The target was a protein from Leptospirillum sp. Group III containing a transcriptional coactivator p15 (PC4) C-terminal domain, and the sequence used may cover just one domain. The site consisted of a helical stretch near its C-terminus and the hydrophobic face of the adjoining strands.

Target sequence: MNDLQQKASELRSTLPKTGGGTAPVDQGIRLATFQRPEGELRLTWNTYEGRPYIRFQLWSKGEDGSFWPVKGQGFTIKIKELPDLAEGVSRALDMALKETASNPPTPRSSFEGTDLF

Starting sequence of the 71-residue minibinder: DDDDDDDDEEIKRQIRSNKAKLQKVIKERGMREKMEEVEEVMKAGGDDIEALIRLLIINIEVLDEILDERD

The predicted pose of the binder on its target:
Amino acid sequence: MNDLQQKASELRSTLPKTGGGTAPVDQGIRLATFQRPEGELRLTWNTYEGRPYIRFQLWSKGEDGSFWPVKGQGFTIKIKELPDLAEGVSRALDMALKETASNPPTPRSSFEGTDLF
Amino acid sequence: DDDDDDDDEEIKRQIRSNKAKLQKVIKERGMREKMEEVEEVMKAGGDDIEALIRLLIINIEVLDEILDERD
Repeated sequence: MNDLQQKASELRSTLPKTGGGTAPVDQGIRLATFQRPEGELRLTWNTYEGRPYIRFQLWSKGEDGSFWPVKGQGFTIKIKELPDLAEGVSRALDMALKETASNPPTPRSSFEGTDLF
Repeated sequence: DDDDDDDDEEIKRQIRSNKAKLQKVIKERGMREKMEEVEEVMKAGGDDIEALIRLLIINIEVLDEILDERD
């Protein structure tokens, strides 16, 4: 009785948690990894029919520490699109800096210019 | 596609533009390690596509740090 439960537990523990597959191997060459709360966003170099492209794909971390791609949470960028992507990210940097540098007139300036004192 | 030559020039333009802006921001923010990374990209001698991708990655990391400081 206990031996059968032990063997069942051992068999169950050797099965993949996600229902029958081994953890997938990321086929692309890793260029960068960005941390996310539930996993990581990977930027990879890939090839399809001799044509290179890069891919952003979210991967979630399983309980056993393995990573699994999150379906529908990835996209590809053709190499010819890289200049446009780079410009877009550069503009995002401008936007972030603008938000920190954008100040209304300081209260001190208004105070000195309009204060009844 | 028919525009491969135009793509090469656009890549080089973005390398120059992104490098210049990134170095300015990094210097203003005192991100010494990121400055070393930008210079390493330029010295590594990889092709232009690889250089642009590496600059893109650095830009995203710098952007992430700036946004973290705001929060």

At the start, the binder's third helix laid a row of aliphatic side chains across target strand residues L31, A32, F34, L43 and W45 and along the helical stretch from I79 to E99. Its first helix also ran beside that stretch, from P83 to L97. Each variant was compared with the parent sequence, meaning the best design up to that point. All structures and effects on binding were computed, not measured, and may be mistaken.

With E10R in the binder's first helix, the design was predicted to bind more tightly. The old and new side chains both rested on target P83, so packing did not explain the gain. The target's acidic D84 and E87 lay nearby, and removing a negative charge beside them may have relieved repulsion. E10R entered the parent sequence.

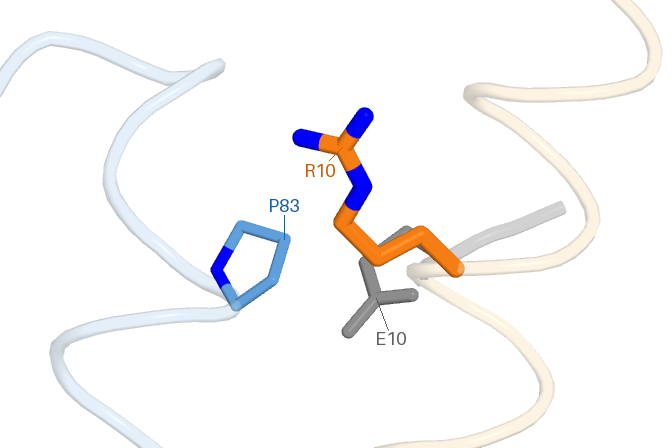
Binder replacement E10R beside target P83, with the old side chain gray, the new one orange and target residues blue. Here and below, any dashes link polar atoms that lie close in one sampled model; the description keeps to bonds found in a majority of the models.

Replacing I57 and D64 together, as I57M and D64E, gave what was expected to be a much weaker binder. Binder I57 had sat against target L31, A32 and L43, while D64 only grazed F34 and R36. The variant could not be placed reliably on the target. Flexible methionine may have suited the strand surface less well than branched isoleucine, but the two replacements were not separated. Both were discarded.

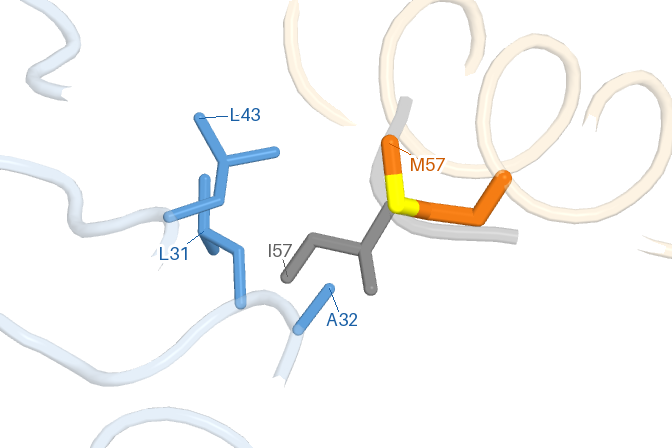
Binder replacement I57M with target L31, A32 and L43.

I53V was predicted to bind more weakly. The binder's isoleucine had bridged target W45 in the strands and L82 in the helix, and with valine no dependable binding position emerged. Valine keeps the branching but is one carbon shorter, which suggested that this hydrophobic gap needed the full reach of isoleucine. I53 stayed.

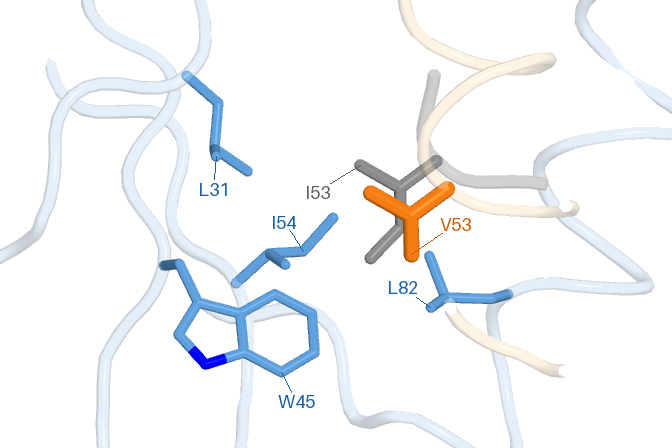
Binder replacement I53V with target L31, W45, I54 and L82.

The modelled interface deteriorated sharply with L56R and R70I. Binder L56 had covered target L85, A86 and V89, and R70 had formed a salt bridge with E99. How the variant sat on the target was uncertain. Putting a charge into a nonpolar patch was a likely cost, although the removal of the ionic pair could also have contributed. Neither replacement was retained.

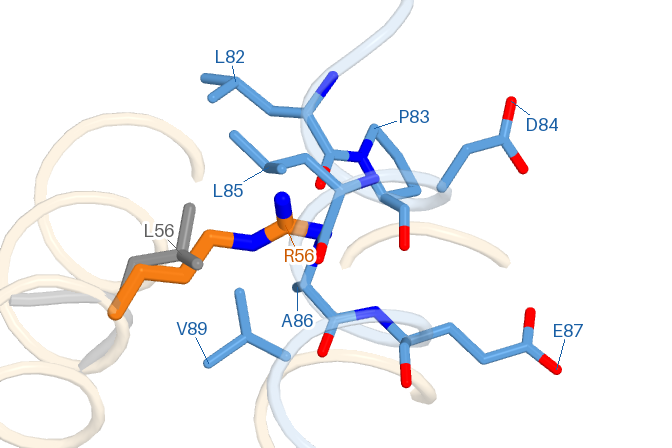
Binder replacement L56R, laid onto the earlier design's pose, with target residues L82 through E87 and V89.

The variant carrying S17R and L63I was expected to be a stronger binder. Position 17 made no lasting contact with the target in either form, and I63 met the same target residues as the leucine, A92 and L93. Elsewhere, binder K21 gained a hydrogen bond to the backbone of target S90 and stopped packing against D94. These small shifts did not reveal which replacement helped, and both joined the parent sequence.

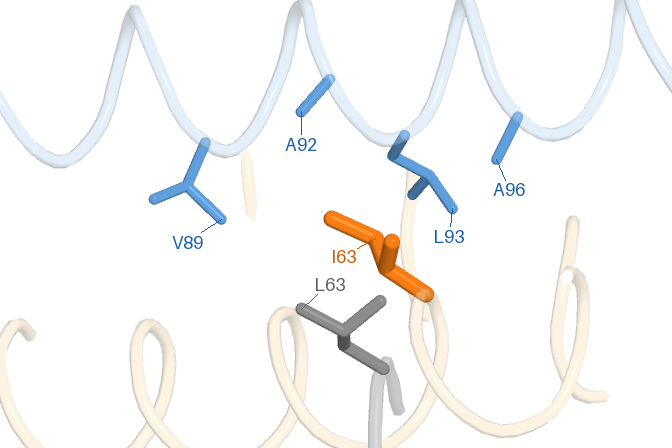
Binder replacement L63I with target V89, A92, L93 and A96.

Together, L52F, I66P and D68P were predicted to weaken binding greatly. Binder L52 had rested on target L82 and A86, I66 had lain along A96, L97 and T100, and D68 had no regular partner. The variant found no well-defined position. Proline lacks the amide hydrogen needed for helical hydrogen bonding, so the prolines probably disrupted the end of the third helix. Any effect of the larger ring at 52 could not be distinguished, and all three were dropped.

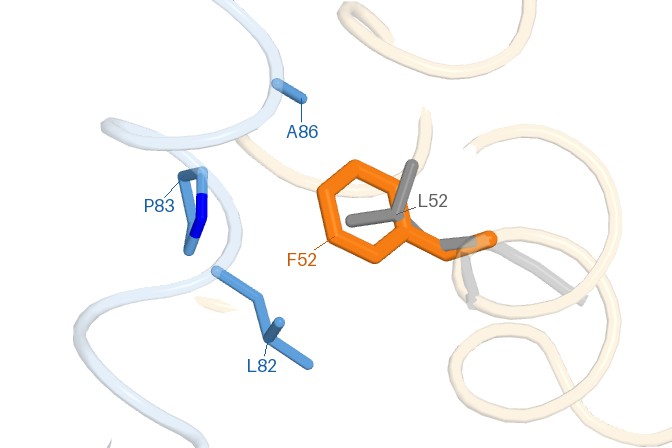
Binder replacement L52F with target L82, P83 and A86.

With N59F and E69Q, the modelled interface deteriorated. Binder N59 had touched target V89, and the phenylalanine spread onto S90 and L93 as well. Q69 brushed target P105, where the glutamate had made no steady contact, and binder N18 gained packing and a backbone hydrogen bond at target A86. The added contacts did not account for the decline, and the parent sequence was unchanged.

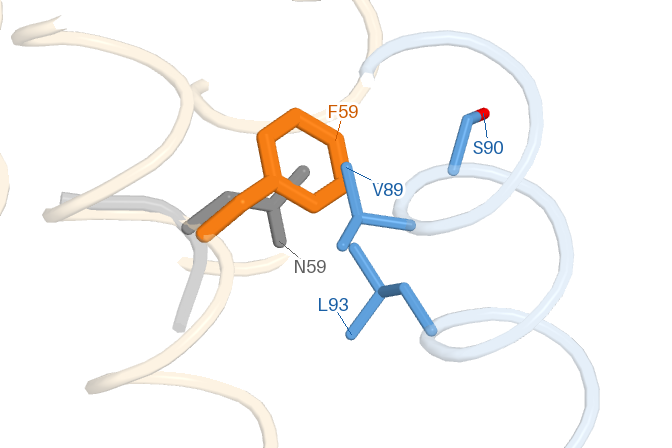
Binder replacement N59F with target V89, S90 and L93.

R54L left predicted binding essentially unchanged. Although binder position 54 lay between the interface residues I53 and I57 in sequence, neither arginine nor leucine engaged the target consistently. A hydrophobic side chain apparently had nothing to cover there, and R54 was kept.

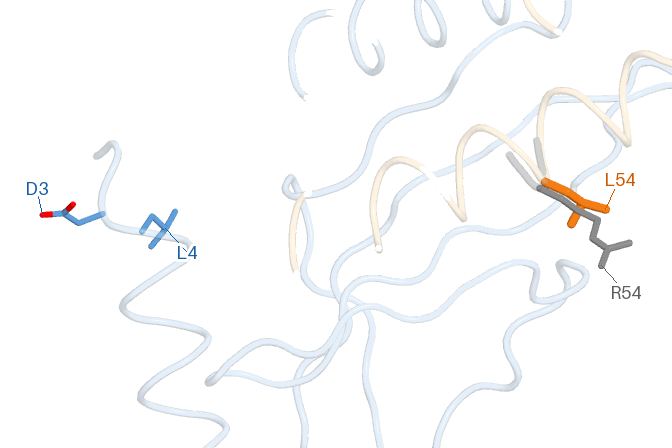
Binder replacement R54L with target D3 and L4.

On its own, N59F was expected to make a weaker binder. The ring again extended from target V89 to S90 and L93, and binder N18 again met A86. The phenylalanine was therefore enough to cause a decline without E69Q. It may have been too bulky to sit comfortably against the target helix, even though it touched more of it. N59 remained.

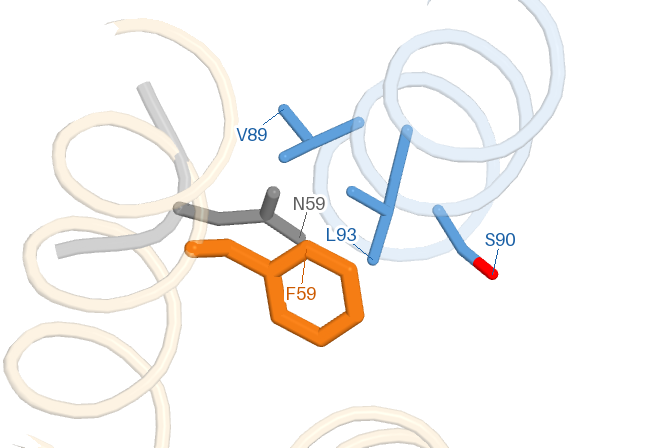
Binder replacement N59F, made alone, with target V89, S90 and L93.

The pairing of L52A and I60L was predicted to bind more weakly. Alanine at binder position 52 no longer reached target L82 and A86. At position 60, leucine touched V89 on the target helix instead of the strand aromatics F34 and F56 that isoleucine had met. Either loss of hydrophobic packing could have been responsible, and neither replacement was adopted.

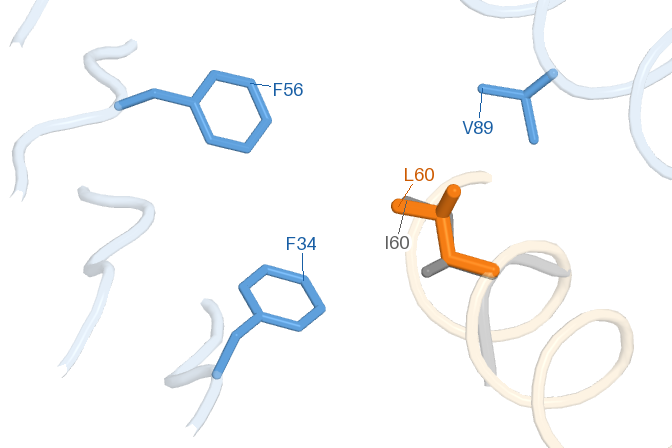
Binder replacement I60L with target F34, F56 and V89.

R10M with N59D made no clear difference to the modelled interface. In the parent sequence, binder R10 by now showed a salt bridge to target D84, whereas methionine kept only the packing on P83. Aspartate, close to asparagine in size, still touched V89. Binder N18 and K21 gained contacts at target A86 and D94, while binder I11 and I49 lost theirs at P83 and W45. The salt bridge seemed dispensable, unless these effects offset one another. The parent sequence stood.

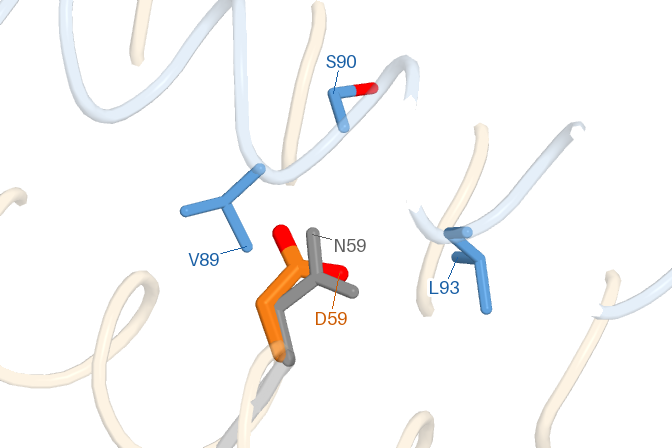
Binder replacement N59D with target V89, S90 and L93.

A far weaker binder was expected from I49L combined with L52A. Binder I49 had packed against target W45 and I79, and L52 against L82 and A86, but the variant had no trustworthy placement. Reshaping one side chain while truncating its neighbor probably loosened this end of the hydrophobic row. L52A had now appeared in two unfavorable variants, though never alone. Both replacements were set aside.

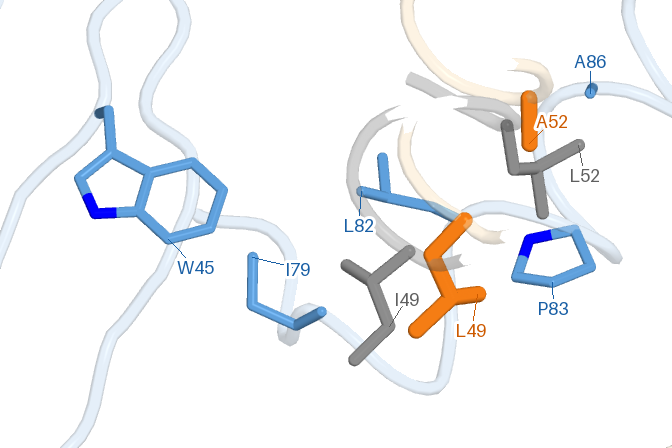
Binder replacements I49L and L52A with target W45, I79, L82, P83 and A86.

After D7A and I11V, predicted binding was about the same. Alanine gave up binder D7's marginal contact with target K80, and valine at 11 still reached P83. This edge of the interface appeared to tolerate smaller side chains, but neither replacement was taken forward.

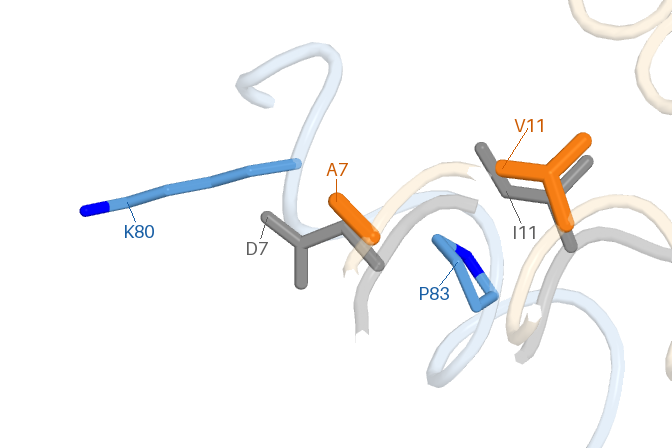
Binder replacements I11V and D7A with target K80 and P83.

The modelled interface improved with Q14V, E50M and I66L. Binder Q14 had spanned target P83, A86 and E87, while valine touched only E87. M50 lightly met target L31 and W45, which the glutamate had not engaged, and L66 kept L97 but left A96 and T100. Binder L52, I63 and R70 picked up target P83, A96 and N103, respectively, while I11 lost P83 and L56 lost A86. Less polar side chains bordering the hydrophobic patch may have helped, but no single replacement could be credited. All three passed into the parent sequence.

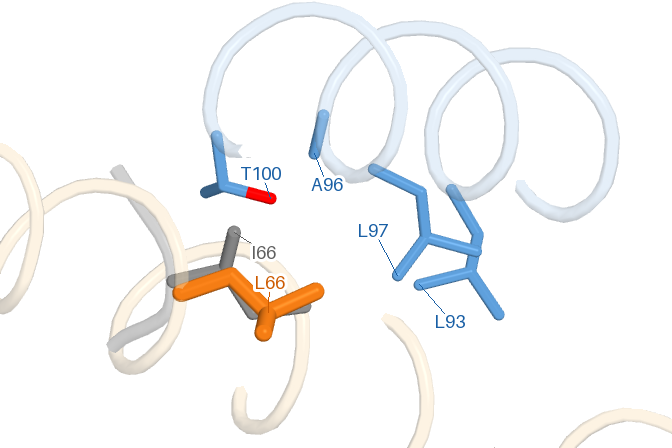
Binder replacement I66L with target L93, A96, L97 and T100.

L56I and L67Y together were predicted to bind more tightly. Binder I56 kept the leucine's contacts with target L85 and V89 and added A86. Where L67 had touched only A96, tyrosine also covered E99 and T100 and hydrogen-bonded to E99. A ring with a polar tip plausibly suited this boundary between nonpolar and charged surface. Binder N18 and L66 gained packing on target A86 and A96, while binder R29 lost a hydrogen bond to T100 and R70 stopped packing on E99. Both replacements were carried forward, their separate contributions unknown.

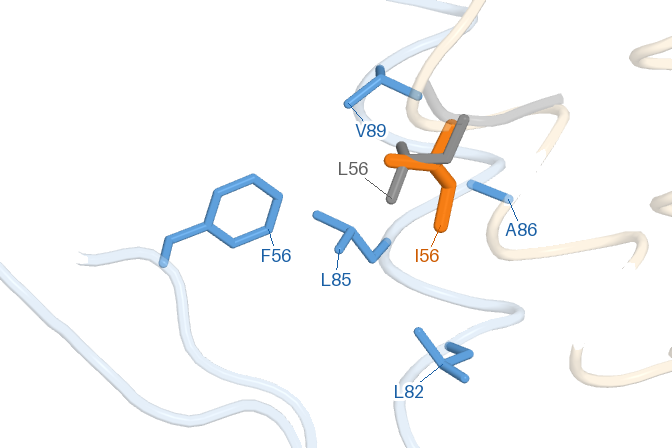
Binder replacement L56I with target F56, L82, L85, A86 and V89.

I49P was expected to be a much weaker binder. Proline kept the contact with target I79 but lost W45, although binder M50 now packed on that tryptophan. Farther along the helix, binder I56 lost target V89 and I57 lost L31. Proline's short reach and constrained backbone may have shifted the whole hydrophobic row, and new contacts from binder R10 and L52 did not compensate. I49 was retained.

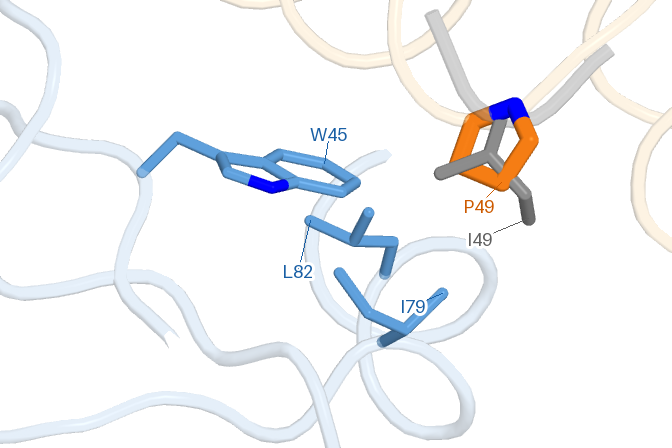
Binder replacement I49P with target W45, I79 and L82.

Combining M35A, I56T and N59Q made the modelled interface deteriorate severely. Position 35, in the binder's second helix, had no sustained target contact before or after. The smaller, more polar T56 kept target V89 but lost L85 and A86. In this parent sequence N59 hydrogen-bonded to the backbone of V89, and glutamine lost that bond and traded L93 for S90. Binder I49 also left target W45. Poorer fit at 56 and 59 was a plausible cause, though M35A might have affected the binder's own fold. None was kept.

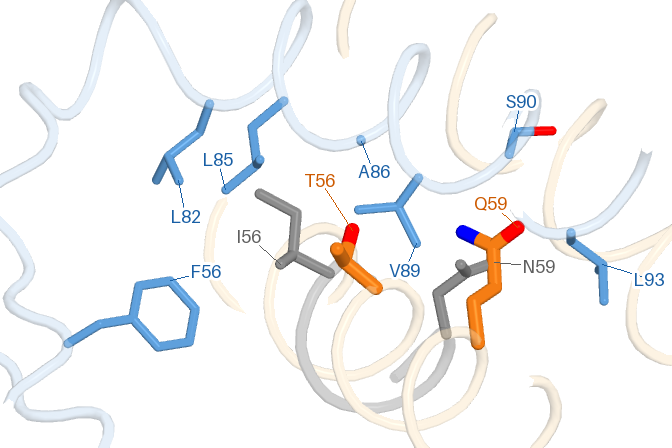
Binder replacements N59Q and I56T with target F56, L82, L85, A86, V89, S90 and L93.

With V14T and R70A, the design was predicted to bind more weakly. Threonine at binder position 14 kept target P83 but lost E87, and alanine at 70 still touched T100. Binder N18 and I56 lost target A86 and V89, while R10, M50 and I60 gained packing. These mixed changes gave no clear explanation, although losing a positive charge near target E99 may have mattered. The variant was not adopted.

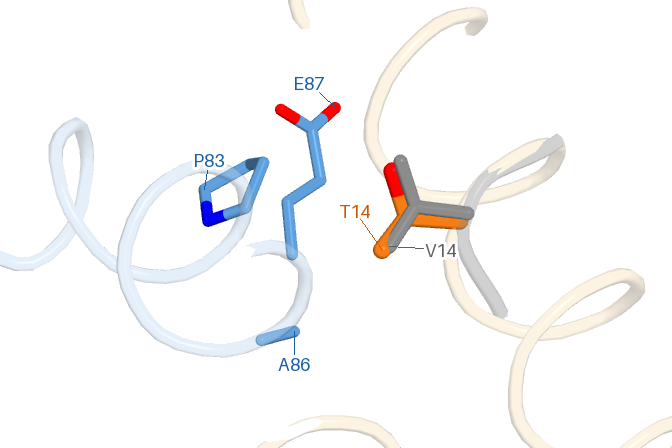
Binder replacement V14T with target P83, A86 and E87.

The best design overall carried E10R, Q14V, S17R, E50M, L56I, L63I, I66L and L67Y. It had a confidently modelled interface and was predicted to bind far more tightly than the starting design.

Final sequence: DDDDDDDDERIKRVIRRNKAKLQKVIKERGMREKMEEVEEVMKAGGDDIMALIRLIIINIEVIDELYDERD

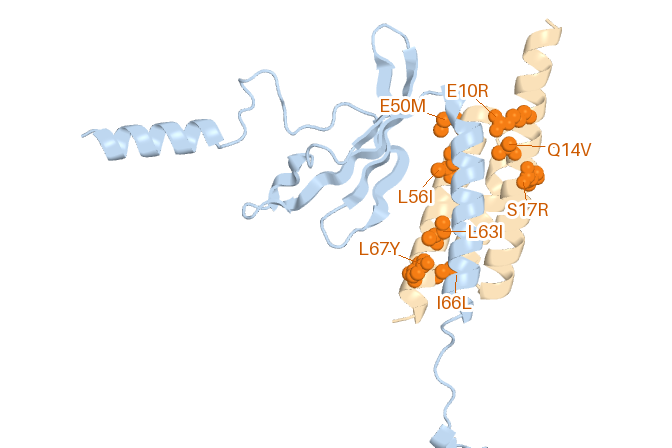
The final complex, with the target pale blue, the binder pale orange and side chains that differ from the start shown as orange spheres.

For this target, the predictions favored a continuous row of medium-sized aliphatic side chains on the binder's third helix. Binder I49, L52 and I53 covered the target patch around W45, I79 and L82, I56 lay on L85, A86 and V89, and I57 and I60 covered the strands around L31, F34, L43 and F56. The evidence was clearest for isoleucine at 49 and 53, where single replacements weakened predicted binding. Binder I63 and L66 extended the row over target A92, L93, A96 and L97, while position 59 appeared to suit a compact polar residue.

At the rim, the predictions favored side chains that complemented the target's charges. In the final model, binder R10 paired with D84 and E87, K21 with D94 and S90, D64 with R36, and Y67 with E99. Of these, only the change from glutamate at 10 was tested alone. The predictions argued against proline in the third helix, shortening at 53 and a bulky ring at 59. Less directly, they also disfavored alanine at 52 and charged or polar residues at 56.